Designing a minibinder for a bacterial SCP2 domain

The target is a bacterial SCP2 domain-containing protein, or possibly one domain of it. The site is a mostly helical surface, rich in methionine, with a short strand and loops alongside. The binder has 84 residues and meets it with three helices.

Target sequence: MSETATAVQQIFDGMPERLNKGAAQGLDCVIQYELTGEGGGSHHTVIKDGSCEVVEGTHAKPSMTVTMDASDFVDMTQGRLDGMTAFMSGKLKVSGDMGLAMRLQTLFA

Starting binder: SPVDMDPRVLREAARSVLRYLRRHGAEAAARAVERSRRAMGEGDAEILRRVLLRAVEFIEEEGLDEDDPEGREAVRAFKARLRQ

Co-folded model of the target and the binder:
Amino acid sequence: MSETATAVQQIFDGMPERLNKGAAQGLDCVIQYELTGEGGGSHHTVIKDGSCEVVEGTHAKPSMTVTMDASDFVDMTQGRLDGMTAFMSGKLKVSGDMGLAMRLQTLFA
Amino acid sequence: SPVDMDPRVLREAARSVLRYLRRHGAEAAARAVERSRRAMGEGDAEILRRVLLRAVEFIEEEGLDEDDPEGREAVRAFKARLRQ
């Protein structure tokens, strides 16, 4: 198993505990992650009632989708790549609810 | 709505925009925004523009670029590009 695949697994496993419950108040959404390259895969997070559940696979109707290379995702989550920089450079691609996209950094900071 | 952001979200967006401008300059930021706008629908593109403009206004209102002449110039230049 690659170093990236291991890091991706750890990030998703830890998301429920890392969620900023205050920032998540009133939020009822599904965020789809499509990670490309080595260590990639499909995951989605269900955010409701100030909590987060992580589910493997593709949701039928996500509120928004994040698409990025798995290694860039690891870098961003671990603070080596700023989210705005990733977005501006095209490494972080977003579709769907743009307002929700702007909140991602606050939700998991 | 995106333009009525939570103050905490707005502050973080503003800090991120300023960091980007300090590192890459206003021209690079404007090119990045243009690439993103071309890749999205008109409604989403307008929301993006308004959110970024609000973040730039917040930088100025809060003085986050205080004592940083190059940062202040980049903020002003980027703001002008967002208004076009």
């Amino acid at each position: 198993m690659s170093e990236t695949a291991t890091a991706v697994q750890q990030i998703f496993d830890g998301m429920p505990e890392r969620l900023n419950k205050g920032a998540a108040q009133g939020l009822d959404c599904v965020i789809q992650y499509e990670l490309t390259g080595e260590g990639g895969g499909s995951h989605h997070t269900v955010i409701k009632d100030g909590s987060c559940e992580v589910v493997e696979g593709t949701h039928a109707k996500p509120s928004m989708t994040v698409t990025m290379d798995a290694s860039d995702f690891v870098d961003m989550t671990q603070g080596r790549l700023d989210g705005m920089t990733a977005f501006m450079s095209g490494k972080l691609k977003v579709s769907g609810d743009m307002g929700l996209a702007m909140r991602l950094q606050t939700l998991f900071a | 709505s995106p333009v009525d952001m939570d103050p905490r979200v707005l502050r973080e967006a503003a800090r991120s925009v300023l960091r980007y401008l300090r590192r890459h300059g206003a021209e690079a930021a404007a090119r990045a925004v243009e690439r993103s706008r071309r890749a999205m629908g008109e409604g989403d593109a307008e929301i993006l523009r308004r959110v970024l403009l609000r973040a730039v206004e917040f930088i100025e209102e809060e003085g986050l670029d205080e004592d940083d002449p190059e940062g202040r110039e980049a903020v002003r230049a980027f703001k002008a590009r967002l208004r076009q």

All structures and effects on binding here are computed by a model, and none is measured. Each variant is built on the running best, at first the starting binder, and compared with it. Residues belong to the binder unless marked as the target's.

1. What do Arg19→Gly, Asp44→Arg and Val51→Trp do together? Arg19 forms a salt bridge with target Asp82, Asp44 lies against target Met98, and Val51 against target Met102. The variant is predicted to bind more weakly, and the model cannot place it reliably. Lost charge pairing or added bulk could be responsible.

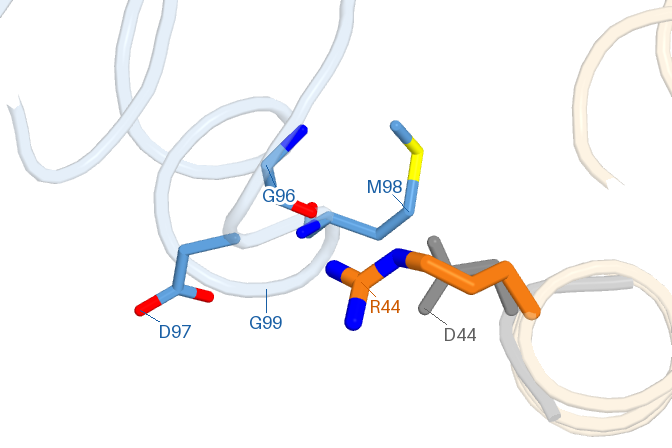
Asp44→Arg, laid onto the earlier pose near target Gly96 to Gly99, with the old side chain gray, the new one orange and target residues blue. Throughout, dashed lines are the polar contacts of just the one model drawn; the text counts only contacts that most of the models share.

2. How does the first helix respond to Arg8→Phe and Tyr20→Ser? Arg8 grazes target Asn20, Ala23 and Thr106, while Tyr20 rests on target Thr85 and Met88. The calculation disfavors the pair and finds no dependable pose. Losing the broad tyrosine ring is a plausible cause, though not isolated here.

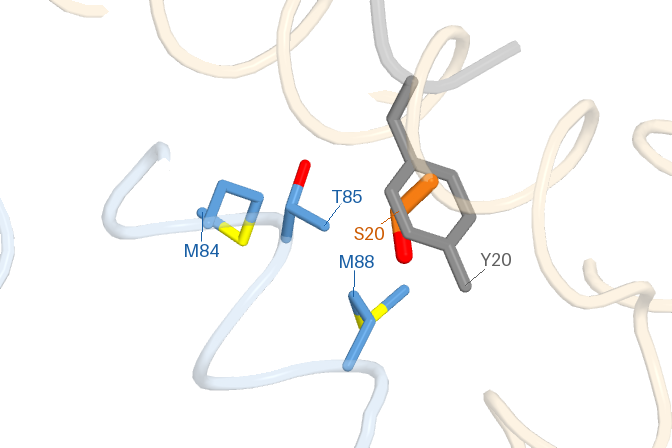
Tyr20→Ser beside target Met84, Thr85 and Met88.

3. What follows from Val17→Ala, where valine contacts target Met84? Predicted binding is about the same, and the running best stays. Alanine only skims Met84, but Leu52 now meets it and Ser16 hydrogen-bonds to target Asp82, perhaps compensating.

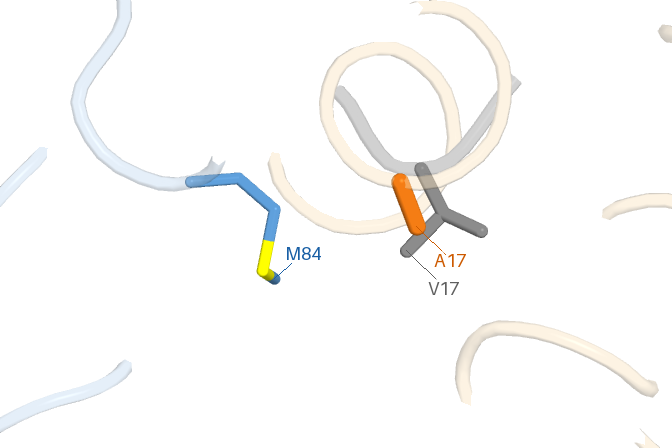
Val17→Ala beside target Met84.

4. Val33 sits against target Met88, so what does Val33→Asn do? It is predicted to weaken binding, and the pose becomes uncertain. A polar amide is probably a poor partner for the greasy methionine.

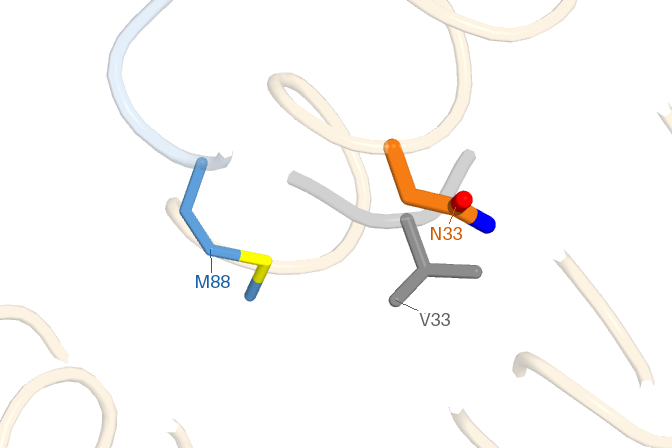
Val33→Asn beside target Met88.

5. What comes of Val9→Ser, Ser36→Val and Ala39→Glu? Val9 lies against target Arg103 and Thr106, Ser36 brushes target Phe87, and Ala39 has no steady contact. This variant is predicted to bind far more tightly and becomes the running best. Ser9 hydrogen-bonds to Thr106, Val36 nestles against target Phe87 and Met88, and Glu39 grazes target Lys93. Asp6 also gains a salt bridge with target Arg103, and Tyr20 reaches target Met84. Matching polar to polar and nonpolar to nonpolar probably helps, but the changes share the credit.

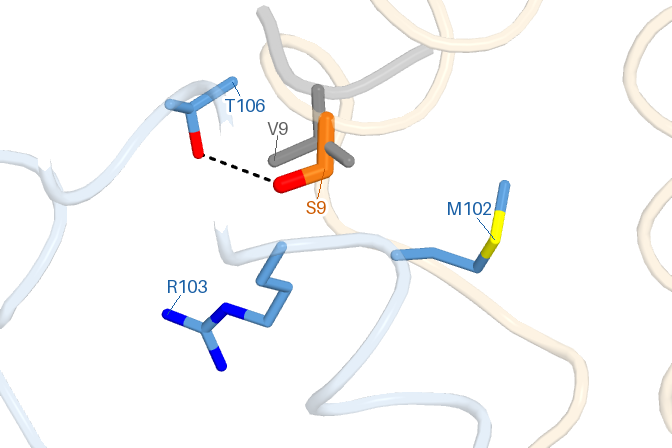
Val9→Ser near target Met102, Arg103 and Thr106.

6. How does Met40→Val fare in the loop that meets target Met98? The model makes it much less likely to bind. Valine loses Met98 and just brushes target Val94, and a new salt bridge from Glu39 to target Lys93 does not make up for it. Methionine's long, flexible chain seems to suit this spot.

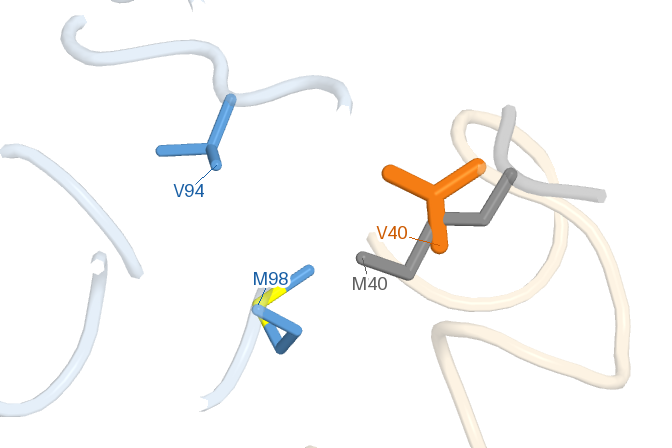
Met40→Val near target Val94 and Met98.

7. What happens with Arg19→Tyr and Leu48→Gly? Arg19 pairs with target Asp82, and Leu48, in the third helix, leans on target Phe87. Binding is predicted to be much worse. Tyr19 only grazes target Thr85, Gly48 only grazes target Met98, and Ser16 loses a hydrogen bond to target Gln105. Giving up the salt bridge, the nonpolar contact or both may explain it.

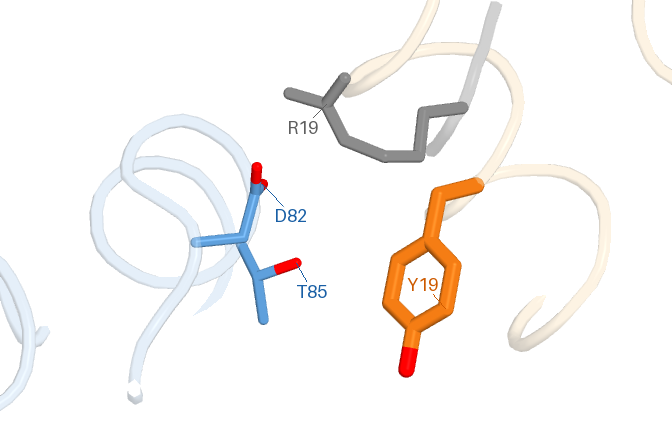
Arg19→Tyr near target Asp82 and Thr85.

8. What is the effect of Ser9→Asn with Met40→Pro? Ser9 hydrogen-bonds to target Thr106, and Met40 contacts target Met98. The calculation strongly disfavors the variant and gives no trustworthy pose. Asparagine may fit poorly in serine's space, and proline both shortens the side chain and constrains the loop.

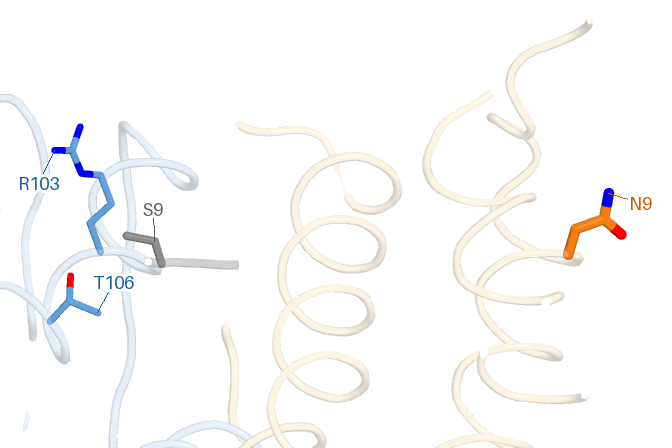
Ser9→Asn, laid onto the earlier pose near target Arg103 and Thr106.

9. Where do Arg8→Glu, Glu12→Arg and Asp44→Ser lead? Arg8 skims target Asn20 and Thr106, Glu12 rests on Thr106, and Asp44 brushes target Gly96. They are predicted to weaken binding greatly. Ser44 meets target Met98, but Glu8 has no steady partner and Arg12 makes only glancing contacts. The pose shifts, and the bridge from Asp6 to target Arg103 and the contact of Tyr20 with target Met84 disappear. The charge reversals may unsettle the first helix.

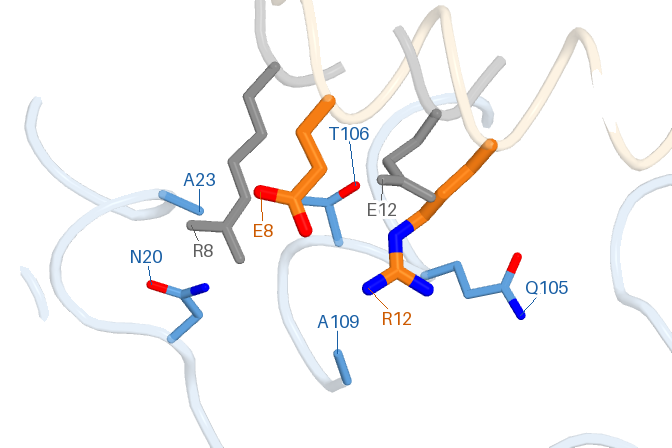
Glu12→Arg and Arg8→Glu near target Asn20, Ala23, Gln105, Thr106 and Ala109.

10. What about Tyr20→Met, where the ring spans target Met84, Thr85 and Met88? The variant is predicted to bind far more weakly. Methionine keeps Met84 and Met88 but misses Thr85. Being nonpolar is apparently not enough, and the ring's breadth or its hydroxyl may matter.

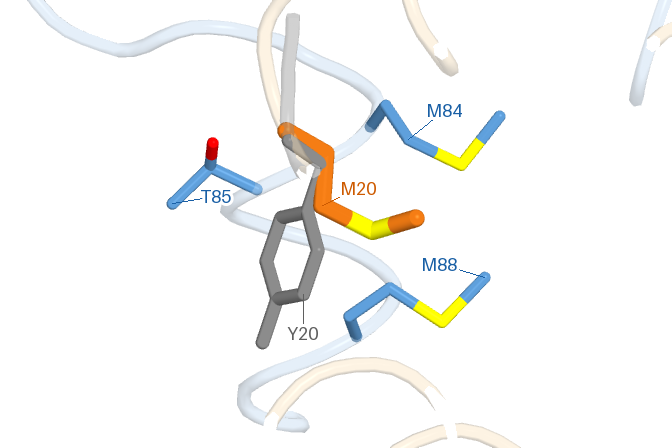
Tyr20→Met beside target Met84, Thr85 and Met88.

11. How do Ser1→Val, Ser16→Asn and Val51→Ile combine? Ser1 has no steady contact, Ser16 touches target Met84 and hydrogen-bonds to target Gln105, and Val51 meets target Met102. Predicted binding is essentially unchanged, so none is kept. Val1 stays free, Asn16 preserves serine's contacts, and Ile51 adds target Met98. The effects may be small or may cancel.

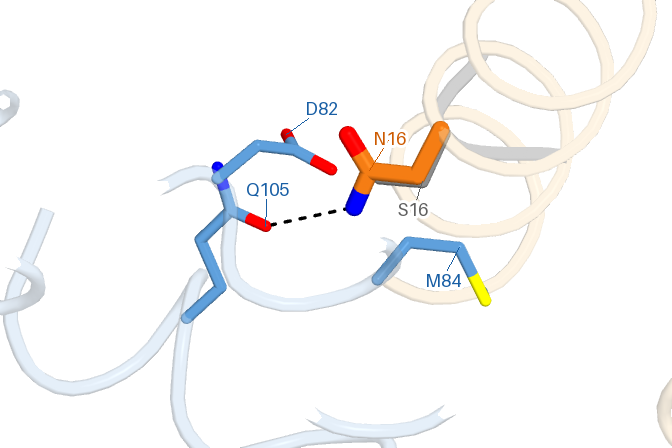
Ser16→Asn near target Asp82, Met84 and Gln105.

12. What results from Asp6→Glu, Asp44→Asn and Ile47→Pro? Asp6 pairs with target Arg103, Asp44 skims target Gly96, and Ile47 lies on target Met98. By the model, this variant is less likely to bind. Asn44 gains a hydrogen bond to the Gly96 backbone and Pro47 still meets Met98, but Glu6 loses the salt bridge. Val33 also leaves target Met88, and Met40 leaves Met98, perhaps because proline distorts the third helix.

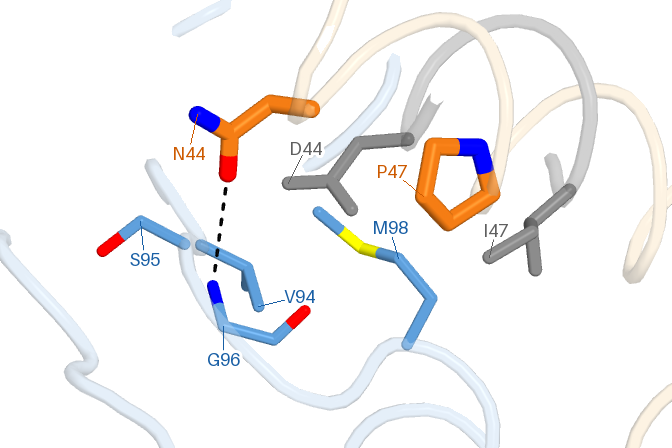
Asp44→Asn and Ile47→Pro near target Val94, Ser95, Gly96 and Met98.

13. What does Val51→Ile do alone, at the contact with target Met102? It is predicted to strengthen binding and joins the running best. Isoleucine reaches both Met102 and target Met98, so its extra carbon probably fills space between them. Its companions in variant 11 may have masked this gain.

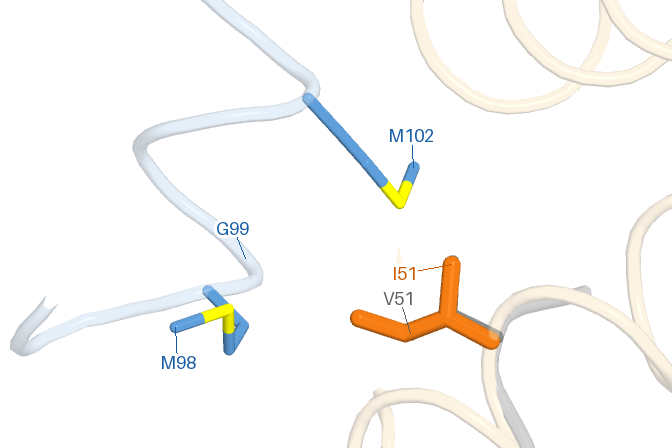
Val51→Ile near target Met98, Gly99 and Met102.

14. How does Arg19→Lys affect the pairing with target Asp82? Predicted binding hardly moves, and arginine is retained. Lysine forms the same salt bridge, suggesting that either positive side chain can serve in this setting.

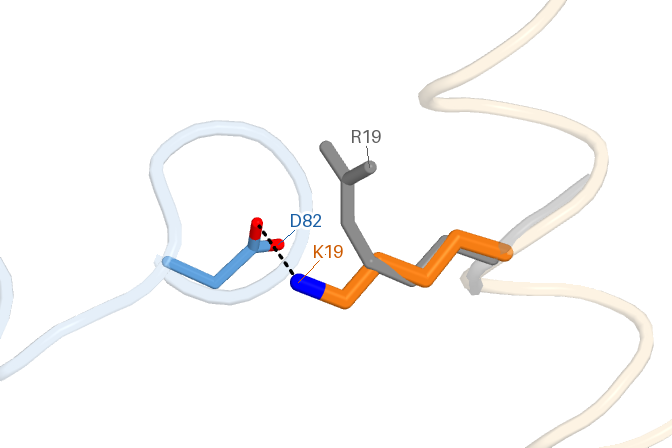
Arg19→Lys beside target Asp82.

15. What do Val17→Met, His24→Gln and Leu48→Phe bring? Val17 grazes target Met84, His24 grazes target Thr85, and Leu48 contacts target Phe87. The variant is predicted to bind much worse. Met17 now presses on Met84 and Phe48 keeps Phe87, but Gln24 has no steady contact and Tyr20 loses Met84. The larger side chains may crowd this patch.

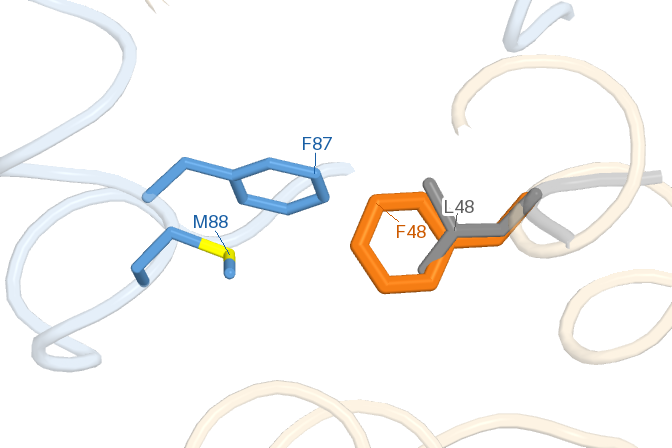
Leu48→Phe near target Phe87 and Met88.

16. How do Arg8→Glu, Arg23→Tyr and Met40→Ile turn out? Arg8 lies against target Thr106, Arg23 has no steady partner, and Met40 meets target Met98. The set is heavily disfavored by the calculation. Each new residue keeps the same partner or lack of one, so the contacts do not explain the drop.

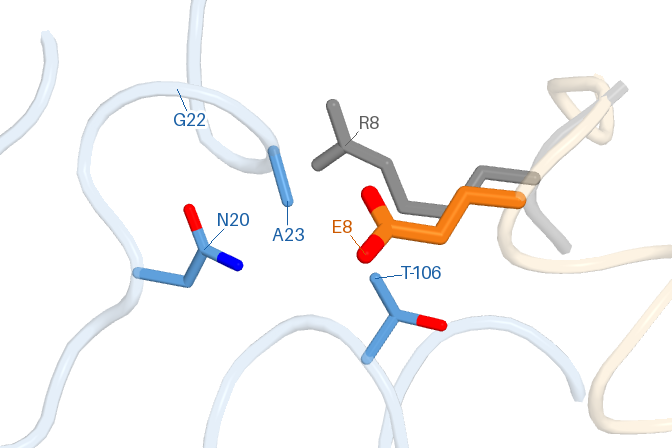
Arg8→Glu near target Asn20, Gly22, Ala23 and Thr106.

17. What happens with Glu39→Lys and Ile47→Gln? In the running best, Glu39 forms a salt bridge with target Lys93, and Ile47 rests on target Met98. The pair is predicted to bind more tightly and is carried forward. Lys39 has no steady contact, while Gln47 keeps touching Met98 and hydrogen-bonds to the backbone of target Gly96 and Met98. Asp44 also bonds to the Gly96 backbone, and Met40 reaches target Phe87. These gains may outweigh the lost bridge, though neither change is tested alone.

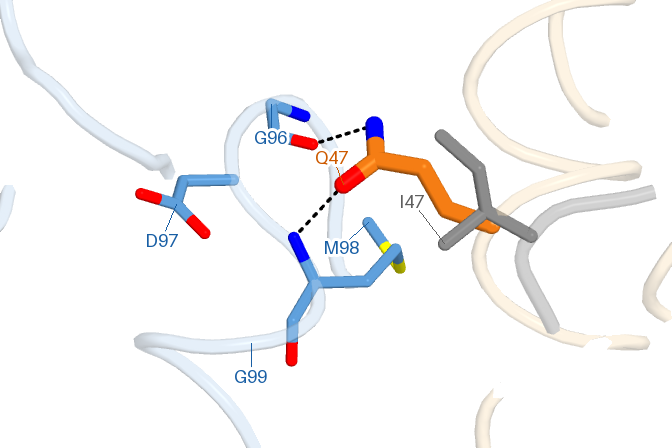
Ile47→Gln near target Gly96, Asp97, Met98 and Gly99.

18. What is the result of Arg19→Lys with Ala32→Val? Arg19 pairs with target Asp82, and Ala32 sits against target Met88. Together they are predicted to weaken binding sharply, and neither is kept. Val32 still meets Met88, but Lys19 loses the bridge, and Tyr20, Val36 and Met40 lose target Thr85, Met88 and Phe87, respectively. Since lysine was tolerated in an earlier design, valine's bulk may be wedging the surfaces apart.

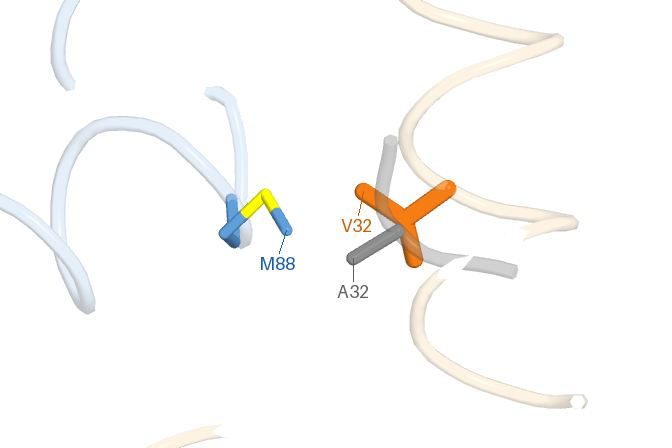
Ala32→Val beside target Met88.

The best design overall is variant 17, which differs from the start by Val9→Ser, Ser36→Val, Ala39→Lys, Ile47→Gln and Val51→Ile. It is predicted to bind far better than the start, with a confidently modelled interface.

Final binder: SPVDMDPRSLREAARSVLRYLRRHGAEAAARAVERVRRKMGEGDAEQLRRILLRAVEFIEEEGLDEDDPEGREAVRAFKARLRQ

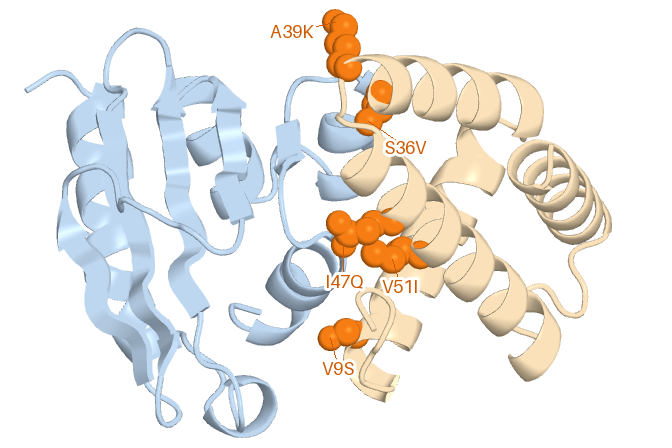
The whole final complex, with the target pale blue, the binder pale orange and side chains that differ from the start as orange spheres.

The predictions favor close-fitting nonpolar cover over target Met84, Phe87, Met88 and Met98. That means the ring of Tyr20, the long chain of Met40, Ile51, and compact Ala32, Val33 and Val36 with Leu48 nearby. Single changes support positions 20, 33, 40 and 51, while the rest are inferred from combinations.

Around this patch, the favored design supplies polar partners: Asp6 for target Arg103, Ser9 for target Thr106, Ser16 for target Gln105, a positive residue at 19 for target Asp82, and Asp44 and Gln47 for the target backbone around Gly96. The predictions argue against replacing Tyr20, shortening Met40 or making position 33 polar. Less directly, they caution against extra bulk at 32 or 48, proline at 40 or 47, and reversed charges at 8 and 12.